Q: The target is an mRNA interferase from the Parcubacteria group: MYIPDQGDIIYFNFSPSVGREQKGVRPAMVISRDIFNQSSGLAVVCPITSKQKNYPFEVLVEADQIYGFALIDQARAIDYNAREFKFISRAGAALIEEIKAKFISIVS

The starting binder is a nanobody: DVQLVESGGGSVQAGGSLRLSCAASGRHIYLAARAWFRQAPGKEREFVVAINRVFDTTSYADSVKGRFTISVDNAKDTVYLQMNSLKPEDTAVYYCAAGLEDPRSDDDYAYWGLGTQVTVSS

This is the structural model for those sequences.
């Protein structure tokens, strides 16, 4: 059984969503660690959009063949056992650290 | 960068068929969502069809269901639109689009071709 791990890029269906929340099937980066994900059945993810939308806290994502913009301020927990998802690629360590730092800046 | 190039447009009599192609080239990035839009003179650009290659799902505008079929050649990174039973109302410039998601709104696609003209005469 696949357990989401920090830095994984997955396709996930974010619908239903409201307001400025990203919706529909789209890639997202897992920012929570695998040990938390395994024990909780949840993963915290940041959605990725293909077009720059000038949202606050956008981060350019270049990971393998993925090119897009992670929306750090739209991070949310997902139940990865209750919804269909597919693993696509993994982010490099530098990108993971950049996204983590920006997420911490929102809450610190 | 990514370039999308449409081909296969032209003129055809009503009831005829055309097959459009959209080849992607340039930077090798993952383009899970591929779509076709069209714009008739004096009208806004409208959604025709999209395919999401991750979940193998397709979505067609009601006006083209049953007549148009989208397909993908992954080896050539090319998307096709087979248009059958063409009507004068299908006359438009057809644009291909690509991105990470497969929305019906043209605002959500990052990459666009320059378009190819399709003319259907009665």

Where do they meet?

A: Every structure and binding outcome here is computed, and none comes from an assay. Numbering is sequential along each chain, rather than by an antibody scheme. The binder's CDR1 lies against target Y11, E62, Q65, I66, Y67 and I88. CDR2 covers target Y11, V25, E84 and K86, while CDR3 reaches target R26, P27, S50 and K53.

Q: What do the binder mutations H28->P and Y30->I do to binding?

A: They leave predicted binding about unchanged. Position 28 only grazes target Q65 either way. I30 keeps the backbone hydrogen bond to Q65 but gives up tyrosine's packing against target Y11, I66 and I88, so that packing seems dispensable here.

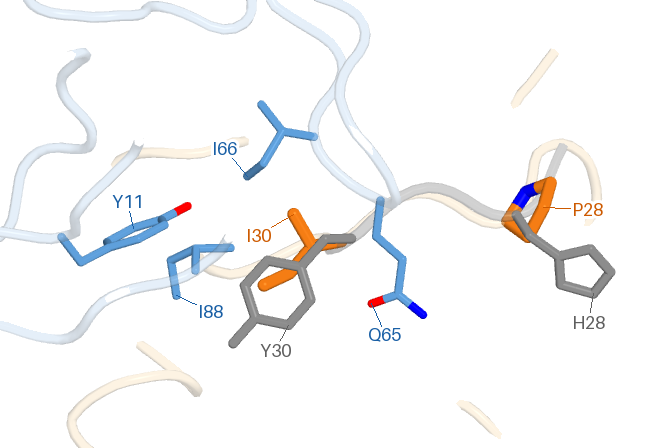
Y30->I and H28->P near target Y11, Q65, I66 and I88, with old side chains gray, new ones orange and target residues blue. Each close-up shows one of several predicted models, with close polar atoms joined by dashes; only those that persist from model to model count as bonds in the text.

Q: Weaker or stronger with Y30->R, A32->D and F55->D?

A: Neither, in the prediction. R30 retains tyrosine's contacts and, like D32, hydrogen-bonds to target Y11, but brings positive charge near target K86. D55 keeps only target V25 from phenylalanine's broad contact patch. Gains and losses may cancel.

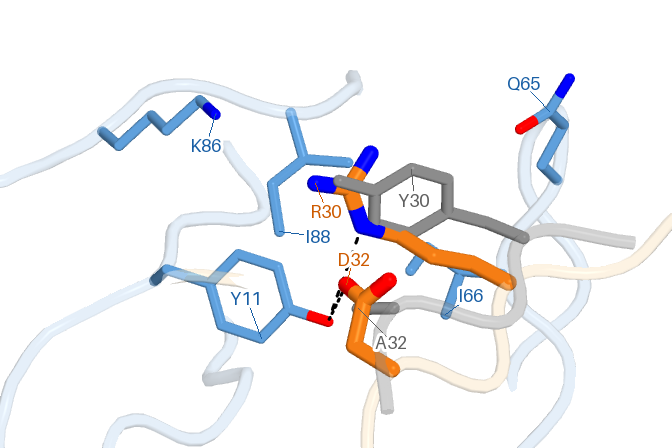
Y30->R and A32->D near target Y11, Q65, I66, K86 and I88.

Q: Is the candidate with F55->D and L100->M better than the incumbent, worse, or the same?

A: Far worse, as modelled, with no reliable placement on the target. In the incumbent, still the starting design, L100 packs against target P27 and S50. Methionine may fit there poorly, though F55's packing is removed too.

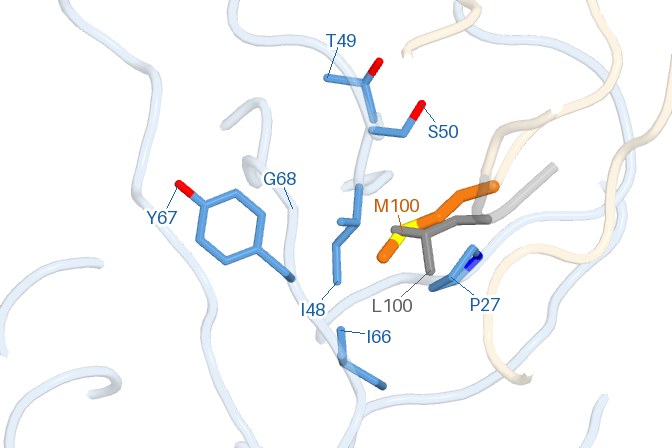
L100->M near target P27, I48, S50 and Y67.

Q: Is the binder improved by H28->T and D107->K?

A: It appears not; predicted binding worsens sharply, and no dependable pose emerges. Both original residues make only glancing contact, which explains little. Position 107 lies near target K51 and K53, so a lysine might be repelled.

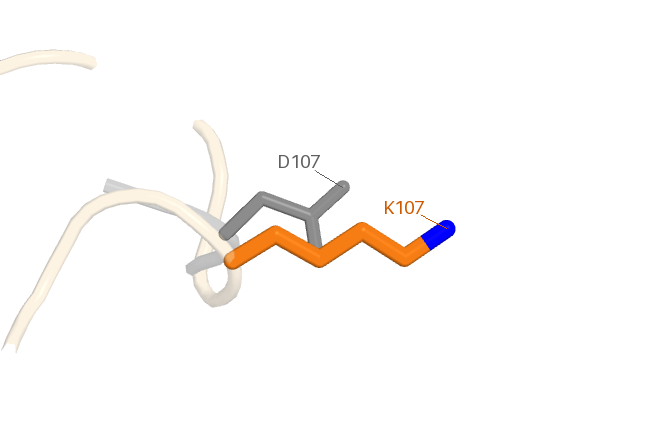
D107->K, with no target residue close enough to draw.

Q: Characterise the outcome of Y30->F, D106->E and D107->N.

A: Essentially unchanged predicted binding. F30 keeps tyrosine's contacts except target I88, suggesting the hydroxyl is unnecessary. Position 106 stays clear of the target, and N107 gains a backbone hydrogen bond to target K51.

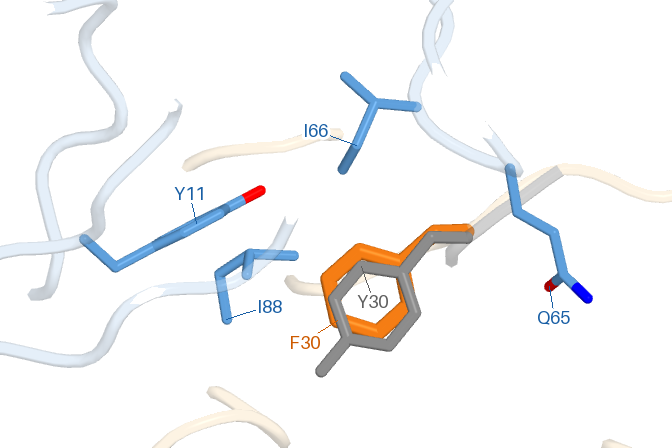
Y30->F near target Y11, Q65, I66 and I88.

Q: Do Y30->N and L100->I raise, lower or preserve binding?

A: They lower it greatly in the prediction, leaving the pose uncertain. Asparagine lacks the ring that lies against target Y11 and I66. Isoleucine branches closer to the backbone than leucine, which may not suit the surface at target P27.

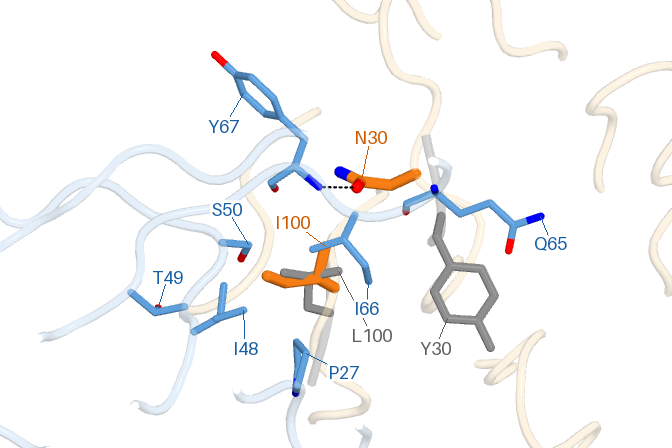
L100->I and Y30->N near target P27, S50, Q65 and I66.

Q: Explain what Y30->T and E101->D do.

A: They impair predicted binding, and the candidate has no trustworthy pose. E101 forms a salt bridge with target R26 and a hydrogen bond with target S50. Aspartate keeps the charge but may be too short, while threonine also removes the ring at 30.

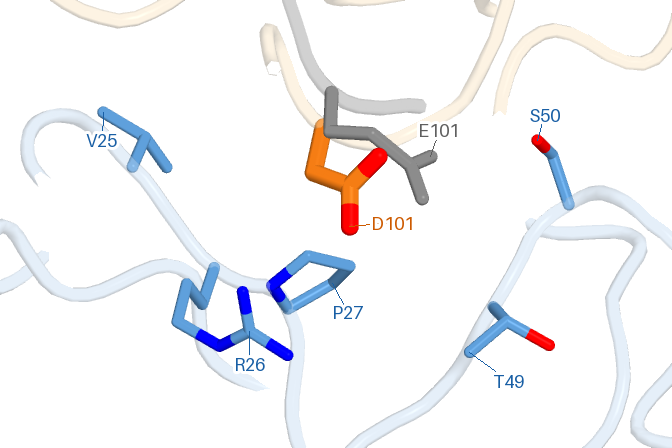
E101->D near target R26, T49 and S50.

Q: Weaker or stronger with Y30->R and L100->F?

A: Much weaker, by prediction, with no settled pose. R30 is tolerated in an earlier combination, which hints that a rigid ring may not fit leucine's place against target P27 and S50.

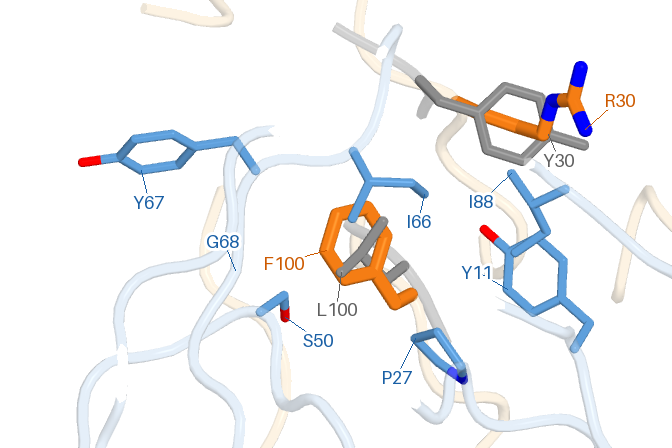
L100->F and Y30->R near target Y11, P27, S50 and I66.

Q: Is the candidate with L100->A and Y111->E better, worse or the same?

A: Far worse in the computation, which cannot place it reliably. Alanine removes most of the side chain that meets target P27 and S50. Glutamate puts charge where Y111 brushes target Y67. Either could contribute.

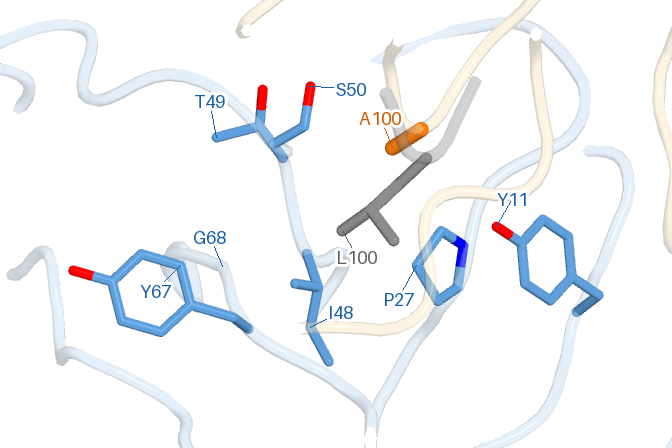
L100->A laid onto the incumbent's pose, near target P27, I48 and S50.

Q: Is the binder improved by Y30->F and G99->D?

A: It appears so, by a large predicted margin. F30 keeps most of tyrosine's contacts. Where glycine hardly reaches target S50, D99 hydrogen-bonds to it and forms a salt bridge with target K51. Binder D108 switches its salt bridge from target K53 to K51, and binder D102 pairs with the backbone of target V25. An acid plausibly suits this lysine-bearing loop, though neither mutation is tested alone. Both carry forward in the new incumbent.

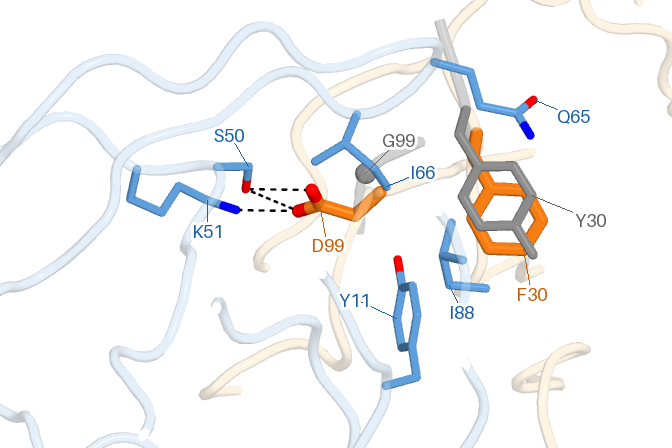
Y30->F and G99->D near target Y11, S50, K51 and Q65.

Q: Characterise the outcome of I29->N, A32->P and N52->D.

A: Improved predicted binding, and all three join the incumbent. Position 29 trades packing on target Y67 for a backbone hydrogen bond with target Q65, while binder H28 shifts onto target E62 and Y67. P32 touches target Y11 as alanine does and may stiffen the loop. Position 52 moves from target V25 to pack against Y11 and hydrogen-bond to it. Their shares cannot be separated.

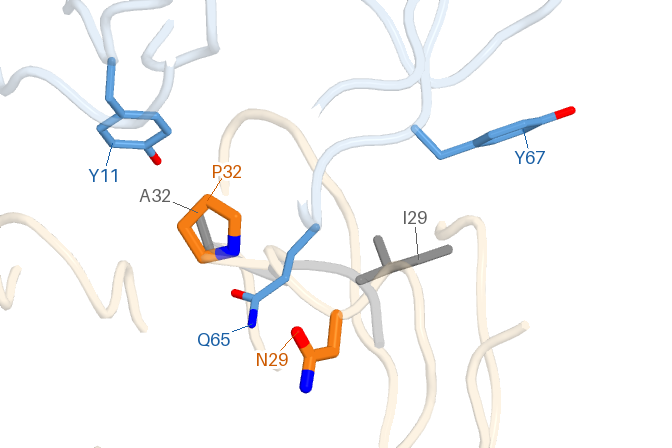
I29->N and A32->P near target Y11, Q65 and Y67.

Q: Do D52->E, V54->L and L100->A raise, lower or preserve binding?

A: They lower predicted binding steeply, and no credible pose remains. The longer residues at 52 and 54 may crowd target Y11, which both originals touch. Alanine cannot match leucine's reach to target P27, I48 and S50.

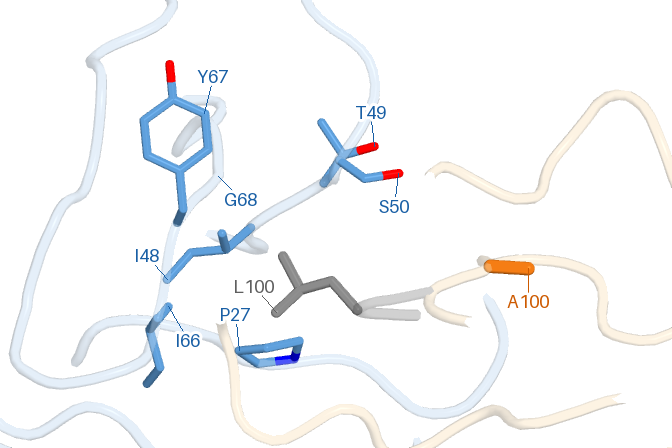
L100->A laid onto the incumbent's pose, near target P27, I48 and S50.

Q: What do D52->W and L100->F do?

A: They severely impair predicted binding, leaving the placement unresolved. Tryptophan replaces a small acid hydrogen-bonded to target Y11, and phenylalanine adds bulk by target P27 and I48. Both sites may be too tight for rings.

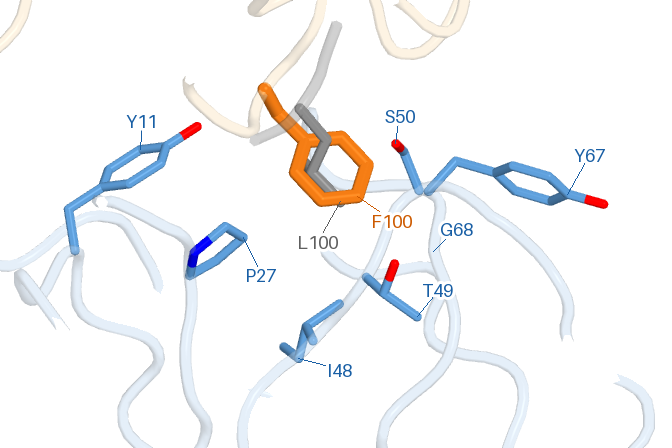
L100->F near target P27, I48, S50 and Y67.

Q: Weaker or stronger with P32->F and V54->D?

A: Far weaker, as modelled. F32 still touches target Y11, but D54 largely loses valine's packing on Y11 and target K86, despite K86's opposite charge. Binder D52 loses Y11, and binder N29 loses its bond to target Q65. The larger ring, the new charge or both may unsettle this region.

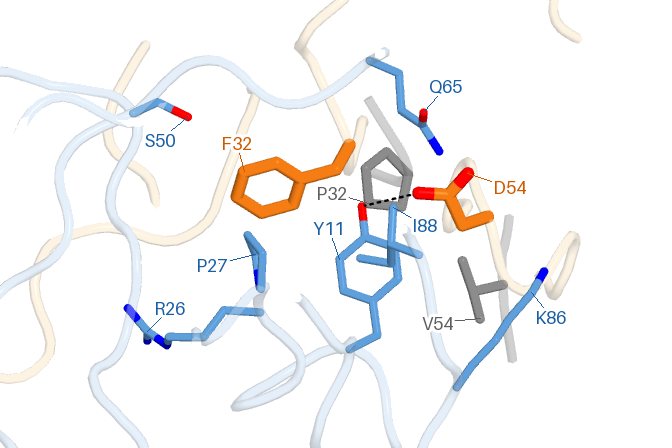
V54->D and P32->F near target Y11, Q65, K86 and I88.

Q: Is the candidate with A33->I and D102->F better, worse or the same?

A: Better, in the prediction, and it becomes the incumbent. I33 just reaches target Y11 and V25, where alanine has no steady contact. F102 exchanges aspartate's hydrogen bonds to target V25 for packing against V25 and target K23. The added nonpolar contact may outweigh those bonds and binder D99's salt bridge to target K51, which also disappears.

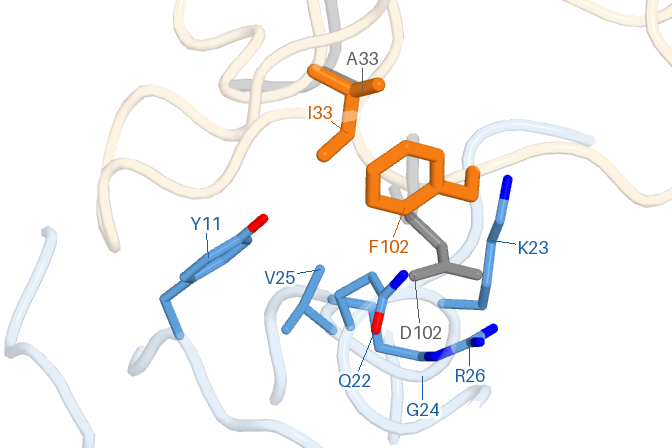
D102->F and A33->I near target Y11, K23, G24 and V25.

Q: Is the binder improved by V54->P and F102->W?

A: It appears not; predicted binding worsens. P54 keeps valine's contacts with target Y11 and K86. W102 leaves target V25 for Q22, hydrogen-bonding to its backbone while still touching target K23, and binder D99 regains target K51. Lost V25 packing or proline's backbone constraint could be responsible, but the contacts do not settle it.

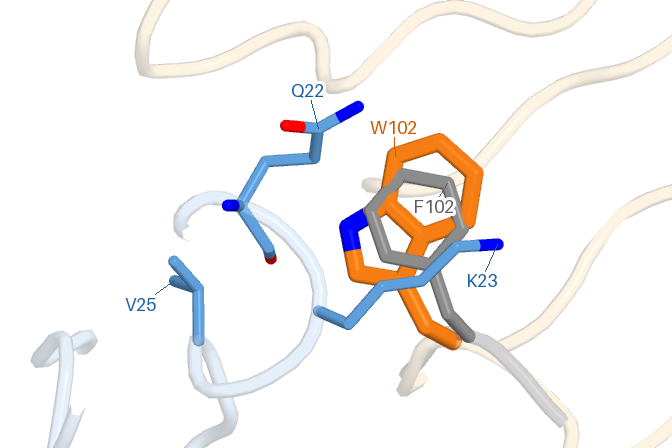
F102->W near target Q22, K23 and V25.

Q: Which design comes out best?

A: The one carrying I29->N, Y30->F, A32->P, A33->I, N52->D, G99->D and D102->F. It is predicted to bind far better than the start, with a confidently modelled interface.

Its sequence is: DVQLVESGGGSVQAGGSLRLSCAASGRHNFLPIRAWFRQAPGKEREFVVAIDRVFDTTSYADSVKGRFTISVDNAKDTVYLQMNSLKPEDTAVYYCAADLEFPRSDDDYAYWGLGTQVTVSS

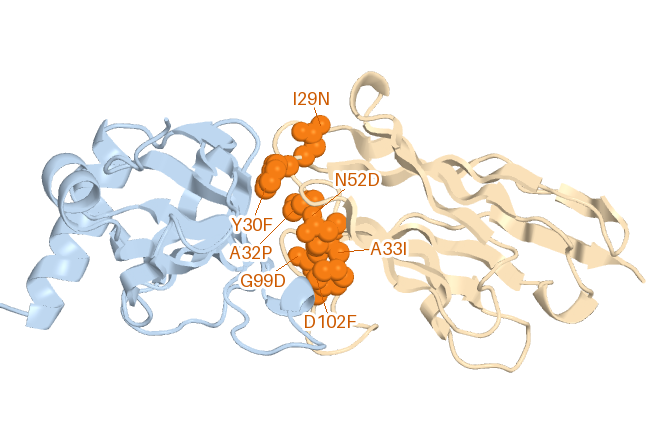
The final complex, with the target pale blue, the binder pale orange and side chains that differ from the start as orange spheres.

Q: What does this target want from a binder?

A: The predictions favor surrounding target Y11 with phenylalanine at binder positions 30 and 55, compact residues at 32 and 54, and aspartate at 52. Positions 29 and 30 bond to the backbone of target Q65, while R27 and H28 engage target E62. In CDR3 they favor aspartate at 99 for target S50, leucine at 100 against target P27, glutamate at 101 for target R26, and phenylalanine at 102 over target K23 and V25.

Position 30 tolerates several side chains, whereas every candidate replacing L100 fares far worse, though always alongside other mutations. With that same caveat, the predictions argue against enlarging 52, shortening 101, putting a ring at 32 with an acid at 54, or adding positive charge near target K51 and K53.